Designing a minibinder for a nuclear transport factor 2 family protein

The target is a nuclear transport factor 2 family protein from Chitinophagaceae.

Target sequence: MRKLFTVALMATIIFSCKNAEEKKEVATDVTYPYSLEKPDNWDIGSKENTLLVMNAFKAFEDNKVEDCLSYFADTVKWRADYMDQTFVKDSLRTAITNLRNSMQAIQVKMADFESVISKDKKDEWVTLWYTEIVTDKTGKKDSLAMVSDIKVSKGKIVELNESIRHFPTKKL

Starting binder: GSLGSRGNLTKEEREDIRERMEDLRKKMEETEEKIEKSKDPNEKPALALLLHAYRALFERAAEMLQ

Here is the predicted structure of the unmutated complex.
């Protein structure tokens, strides 16, 4: 009598993976009203990369600048209103150190996140919705409501695109 | 806290915000001047990030006065 259970299990696993892959690639049921280069390019991204990004934010909040820097690549793009800079690691260290030293404290209230990875697995992004509460050197507090898109590659942050959410100045 | 319960800023609170905006404006001007004078390739990008931070706080303060 052969080892039928072992062989059957291996064959079933291989066959099941092949079938799942084929079925997954055929389902599309919407037509978008705009011409898109890659209209179905994104899957749900990894929890590990989301955690990595959140750990970088937490390290900055905790005033652990070197720990914060360890989550960043050697070259990083940082885009925001009126800023579009590329940082090498030494410049990024100076930037984050100076920014953190400009404030007495910062608290990050993380509201939500979403992450996506491209179908070819080359591009992964984490989106964070959060509030920053900054305490200046005199003890006064200000808050900023923010959305950031953060690109991760090979387990490091390579790009931050920062947006500040504004409420309308007119009610209703 | 108590600001939320009242719904509107007091005269003193609005004046405090204007003073903070003036302080932030001066910090922005000082930072811009340092950027213009800098010859250190690591310093200019770092000053740009600091300037961005001051500008964001200034714009938030202006929004609160509306």
């Amino acid at each position: 009598m052969r080892k039928l259970f072992t062989v059957a299990l291996m064959a079933t696993i291989i066959f099941s993976c092949k079938n799942a892959e084929e079925k997954k690639e055929v389902a599309t049921d919407v037509t978008y009203p705009y011409s898109l280069e890659k209209p179905d390019n994104w899957d749900i991204g990894s929890k590990e990369n989301t955690l990595l990004v959140m750990n970088a934010f937490k390290a900055f909040e905790d005033n652990k600048v070197e720990d914060c820097l360890s989550y960043f690549a050697d070259t990083v793009k940082w885009r925001a209103d009126y800023m579009d800079q590329t940082f090498v690691k030494d410049s990024l260290r100076t930037a984050i150190t100076n920014l953190r030293n400009s404030m007495q404290a910062i608290q990050v209230k993380m509201a939500d996140f979403e992450s996506v990875i491209s179908k070819d697995k080359k591009d992964e992004w984490v989106t964070l919705w959060y509030t920053e509460i900054v305490t200046d050197k005199t003890g006064k507090k200000d808050s900023l409501a923010m959305v950031s898109d953060i690109k991760v590659s090979k387990g490091k942050i390579v790009e931050l695109n920062e947006s500040i959410r504004h409420f309308p100045t007119k009610k209703l | 806290g108590s600001l939320g319960s009242r719904g509107n800023l007091t005269k003193e609170e609005r004046e405090d915000i204007r003073e903070r905006m003036e302080d932030l404006r001066k910090k922005m001007e000082e930072t811009e001047e340092k950027i213009e004078k800098s010859k250190d390739p690591n310093e200019k990008p770092a000053l740009a990030l600091l300037l961005h931070a001051y500008r964001a706080l200034f714009e938030r303060a202006a929004e609160m006065l509306q």

All structures and outcomes here come from comparing computer predictions, not from measurement.

1. What does p.Arg20Trp do in the binder's first helix, where arginine forms salt bridges with the target's Asp136 and Asp142 and rests against Lys140? The design falls far behind in the prediction, with no reliable binding pose, so the starting design stays. Bulky, neutral tryptophan probably cannot substitute for a positive charge beside these aspartates.

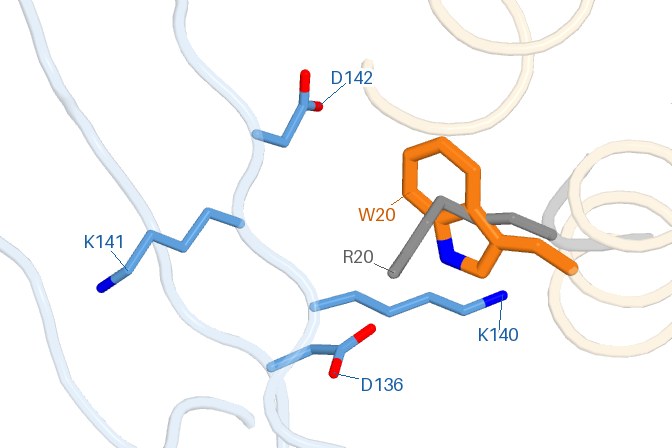
The binder's p.Arg20Trp near Asp136, Lys140 and Asp142, with the old side chain gray, the new one orange and target residues blue. The close-ups each come from a single predicted structure, whose polar contacts are dashed; the text counts only contacts that most of the models share.

2. Does p.Met64Leu matter, when this methionine in the second helix has no steady target contact? It is predicted to improve binding and is kept. Leucine makes no steady contact either, but the binder's Arg60 gains a hydrogen bond to the backbone of the target's Ser143. Any benefit may be indirect.

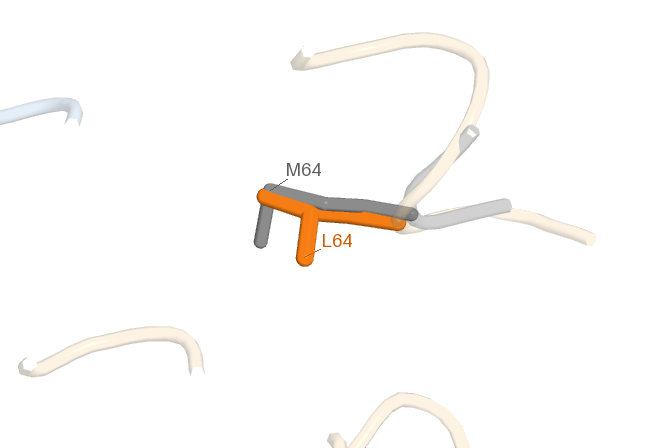
The binder's p.Met64Leu, with no target residue close enough to draw.

3. How do p.Ala48Ile, p.Leu49Gly and p.Glu63Gln fare together in the second helix? Ala48 touches the target's Met83 and Gln85; Leu49 nestles among its Trp78, Met83, Ala95 and Leu99; Glu63 hydrogen-bonds to its His166 and the Phe167 backbone. The design comes out far behind in the prediction, lacks a dependable pose and is dropped. Glycine would leave a hydrophobic pocket empty and loosen the helix, though the other replacements may share the blame.

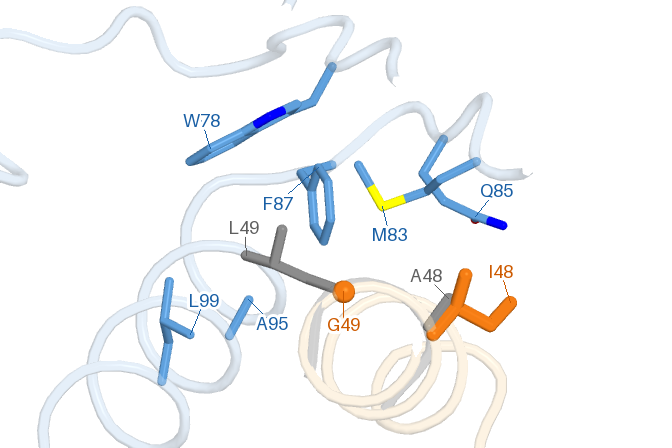
The binder's p.Leu49Gly and p.Ala48Ile, overlaid on the earlier pose near the target's Trp78, Met83, Gln85 and Leu99.

4. What about p.Leu50Asn, p.Tyr54Leu and p.Ala62Thr on the same helix? Leu50 lies against the target's Leu99 and Tyr54 against its Ser102, while Ala62 has no steady partner. The combination is predicted to impair binding severely, leaves the pose uncertain and is discarded. Polar asparagine beside a leucine is a plausible cause, but the effects cannot be separated.

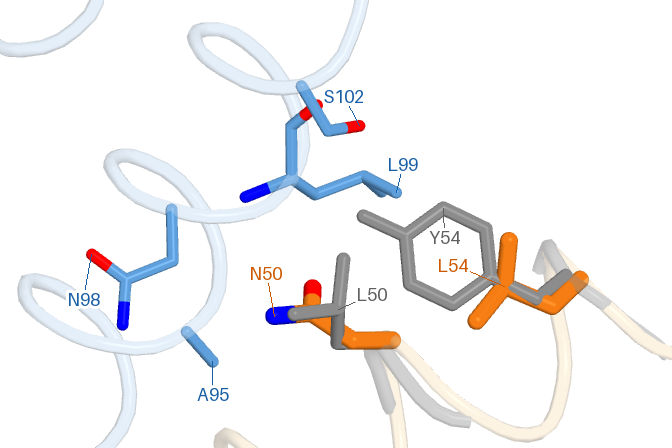
The binder's p.Leu50Asn and p.Tyr54Leu near the target's Leu99 and Ser102.

5. Can p.Gly1Ser make a difference at the tip of the binder's opening loop, where glycine has no lasting target contact? The prediction is about level with the best design so far, which stays. Serine finds no partner either. The binder's Arg60 loses its bond to the target's Ser143, apparently at little cost.

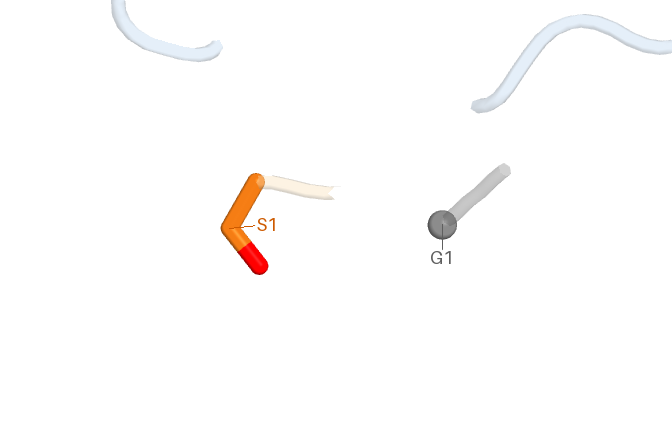
The binder's p.Gly1Ser, with the old binder overlaid on the new pose and no target residue nearby.

6. Next door, Ser2 also lacks a steady contact, so what does p.Ser2Lys do? Predicted binding hardly moves, and serine stays. Lysine engages nothing consistently, and the binder's Arg60 again loses that bond, which suggests it is marginal.

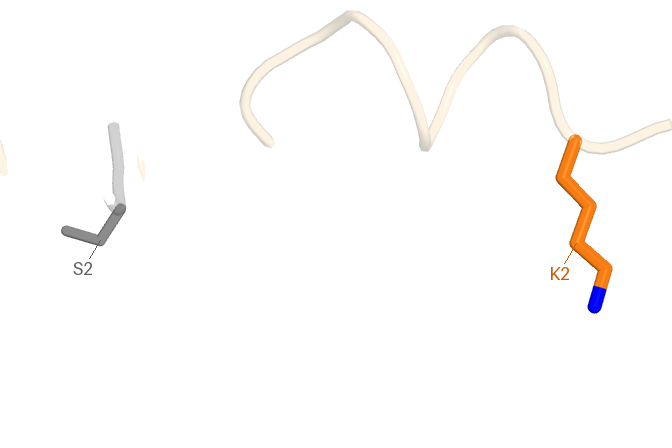
The binder's p.Ser2Lys, with the old binder overlaid on the new pose and no target residue nearby.

7. What happens with p.Asn42Tyr, p.Pro45Tyr and p.Glu63Tyr along the second helix? Asn42 hydrogen-bonds through backbone to the target's Ser91, Pro45 sits on its Gln85 and Phe87, and Glu63 meets its His166 and Phe167. This design lands far behind in the prediction, without a trustworthy pose, and is set aside. Large rings may crowd the contact near the helix's start, though no single replacement can be blamed.

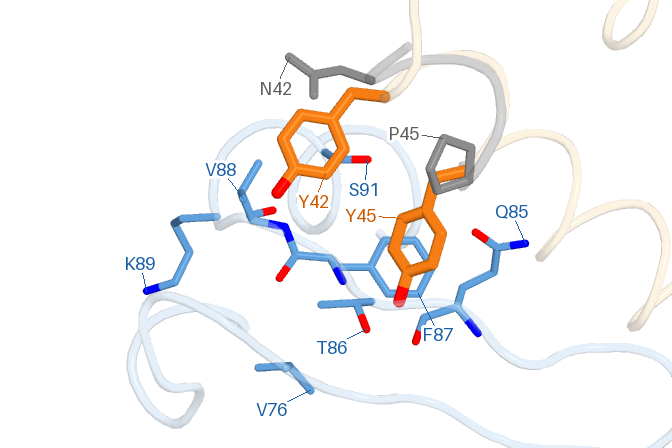
The binder's p.Pro45Tyr and p.Asn42Tyr, overlaid on the earlier pose near the target's Gln85, Phe87 and Ser91.

8. How does p.Arg55Leu fare, where the binder's arginine leans on Tyr82 in a target loop? It is predicted to impair binding, so arginine stays. Leucine still touches Tyr82. The binder's Arg60 loses its bond to the target's Ser143, but that was harmless before. A positive charge may simply suit this aromatic ring and the target's neighboring Asp81 better.

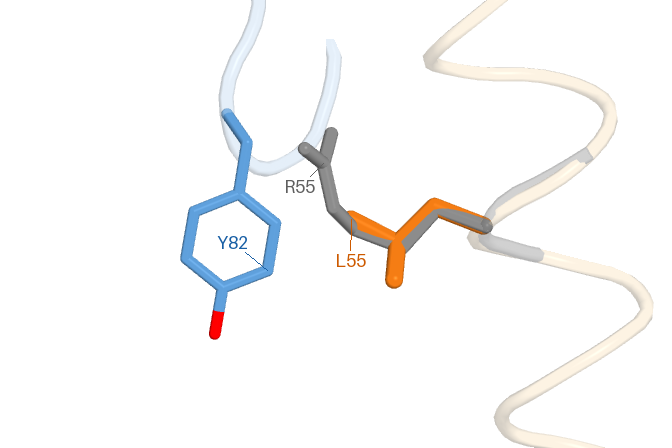
The binder's p.Arg55Leu beside the target's Tyr82.

9. What does p.Pro45Leu do alone, at the proline resting on the target's Gln85 and Phe87? It comes out far behind in the prediction, with no convincing pose, and is not kept. Both larger residues tried here appear in designs that lose the pose, suggesting that compact, rigid proline fits closely against this target strand.

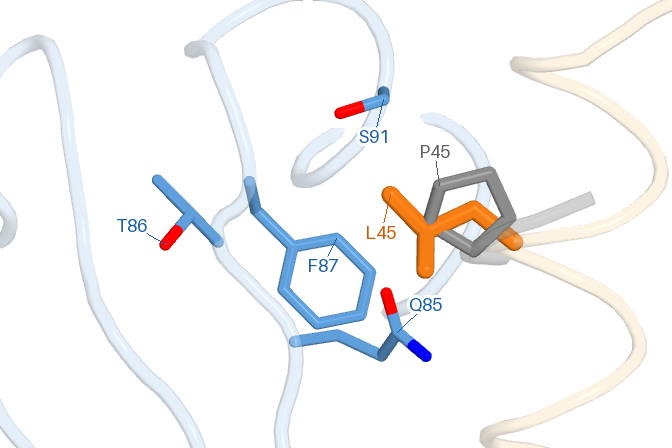
The binder's p.Pro45Leu near the target's Gln85 and Phe87.

10. What follows from p.His52Tyr, midway along the second helix? Histidine touches the target's Ala80 and Met83 and hydrogen-bonds to its Glu162 and the Asp81 backbone. The design comes out ahead in the prediction and becomes the best design so far. Tyrosine gives up the Asp81 bond, keeps the rest and reaches the target's Ile164. It probably fills more hydrophobic space while its hydroxyl satisfies the glutamate.

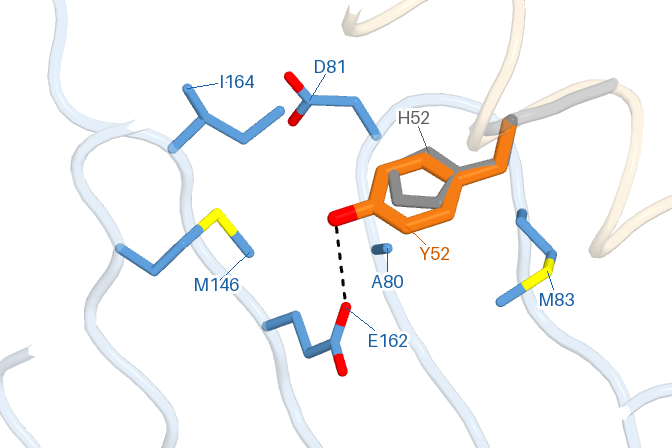
The binder's p.His52Tyr among the target's Ala80, Met83, Glu162 and Ile164.

11. How does p.Leu57Phe compare, where leucine lies on the target's Val134 and Leu144? The prediction is essentially a tie, and leucine stays. Phenylalanine keeps those contacts and adds the target's Asp142, but the binder's Asp16 and Tyr54 stop pressing against the target's Lys140 and Ser102, respectively. Gains and losses may cancel.

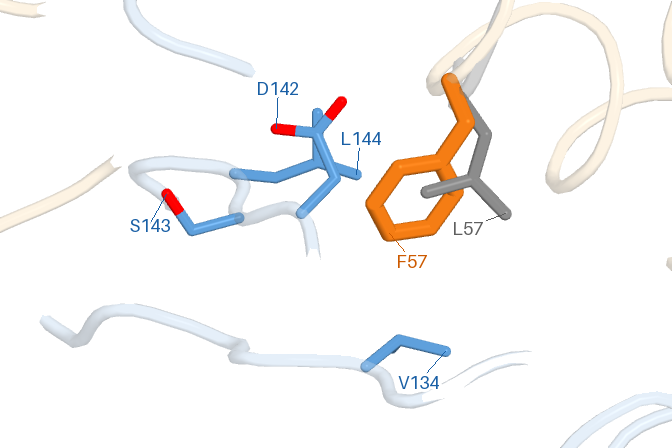
The binder's p.Leu57Phe near the target's Val134, Asp142 and Leu144.

12. Does p.Leu3Ile matter in the opening loop, where leucine only grazes the target's Lys141 and Ser143? Predicted binding is much the same, so it is not adopted. Isoleucine has no steady contact, suggesting that the grazing contributes little.

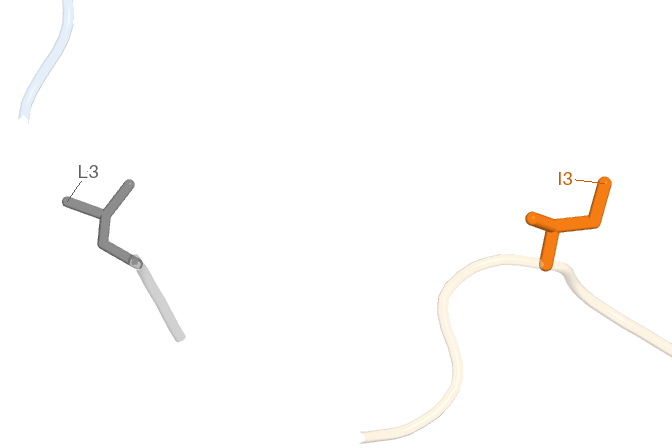
The binder's p.Leu3Ile, with the old binder overlaid on the new pose and no target residue nearby.

13. What do p.Leu49Met, p.Ala61Asn and p.Glu63Tyr do together? Leu49 occupies the target's Trp78 pocket, Ala61 has no steady contact, and Glu63 hydrogen-bonds to the target's His166. The combination is predicted to improve binding, and all three are carried forward. Met49 additionally reaches the target's Phe87, Asn61 hydrogen-bonds to its Asp142, and Tyr63 lies against its His166 and Pro168. The binder's Leu57 and Arg60 gain contacts too, while its Asp16 loses a salt bridge to the target's Lys140. The broader contact probably outweighs that loss, but this design cannot apportion the credit.

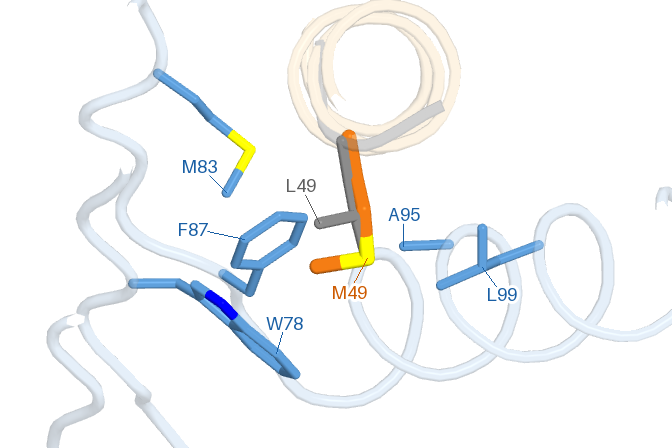
The binder's p.Leu49Met among the target's Trp78, Met83, Phe87, Ala95 and Leu99.

14. How does p.Leu3Ile behave in this new setting, where leucine has no steady target contact? It draws level in the prediction, and leucine stays. Isoleucine remains unengaged, and the binder's Tyr63 slips off the target's Pro168 without evident penalty.

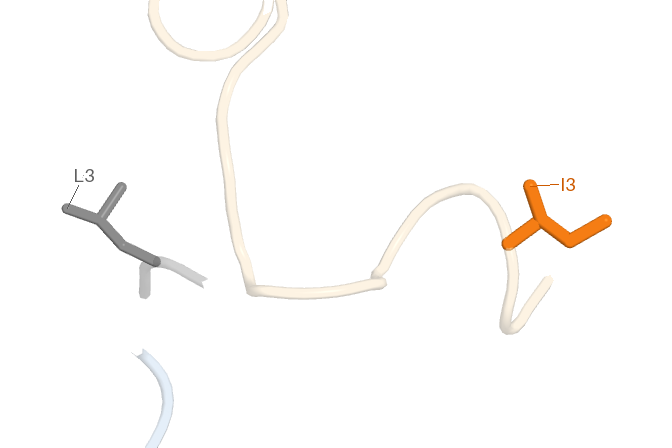
The binder's p.Leu3Ile, with the old binder overlaid on the new pose and no target residue nearby.

15. What if p.Met49Leu restores leucine to the pocket, where methionine touches the target's Trp78, Met83, Phe87, Ala95 and Leu99? The prediction barely changes, and methionine is retained. Leucine misses only Phe87. Either hydrophobic side chain seems adequate, so the gain in design 13 probably comes from the binder's Asn61, Tyr63 or both.

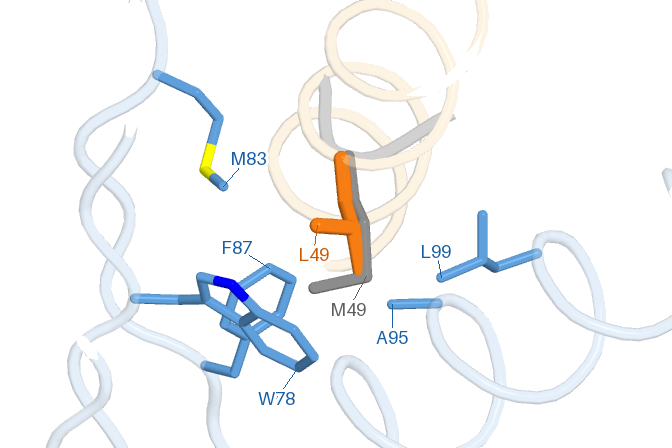
The binder's p.Met49Leu among the target's Trp78, Met83, Phe87, Ala95 and Leu99.

16. What comes of combining p.Leu3Ile, p.Met49Leu and p.Tyr54Phe? Leu3 is unengaged, Met49 fills the pocket, and Tyr54 touches the target's Ser102. The design is neither ahead nor behind in the prediction and is not adopted. Ile3 stays free, Leu49 again misses the target's Phe87, and Phe54 keeps the Ser102 contact, so the tyrosine hydroxyl appears dispensable.

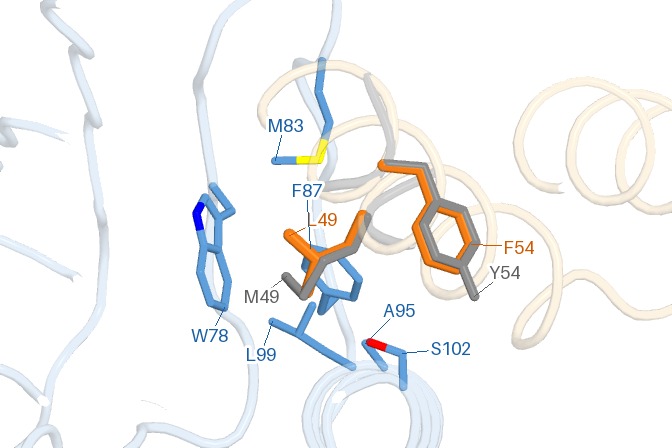
The binder's p.Met49Leu and p.Tyr54Phe near the target's Trp78, Phe87, Leu99 and Ser102.

The best overall is design 13, which carries p.Leu49Met, p.His52Tyr, p.Ala61Asn, p.Glu63Tyr and p.Met64Leu. It comes out far ahead of the start in the prediction, with a confidently modelled interface.

Final binder: GSLGSRGNLTKEEREDIRERMEDLRKKMEETEEKIEKSKDPNEKPALAMLLYAYRALFERNAYLLQ

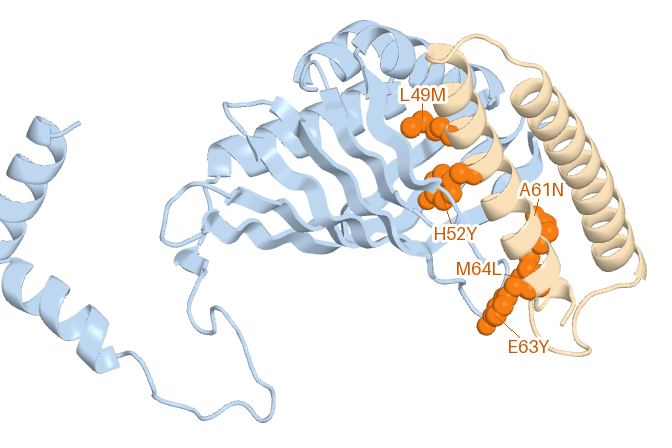
The whole final complex, with the target pale blue, the binder pale orange and side chains that differ from the start as orange spheres.

For this target, the predictions favor an interface carried by the binder's second helix, with Arg20 reaching from the first to the target's Asp136 and Asp142. Along the second helix they favor compact Pro45, leucine or methionine at 49 in the target's Trp78 pocket, and Tyr52 joining hydrophobic packing to a hydrogen bond with the target's Glu162. Arg55 suits the target's Tyr82, while position 54 accepts tyrosine or phenylalanine and 57 leucine or phenylalanine. Near the helix's end, Asn61 and Tyr63 are favored as a pair, along with Leu64, which in the final model touches the target's Thr169 and Lys170. The binder's Arg60 anchors this end to the target's backbone, though it is never varied.

The predictions argue against trading the binder's Arg20 or Arg55 for hydrophobic residues and against enlarging Pro45. Glycine at 49 and asparagine at 50 also look risky, although each appears only alongside other replacements. The changes tried in the opening loop offer no predicted gain.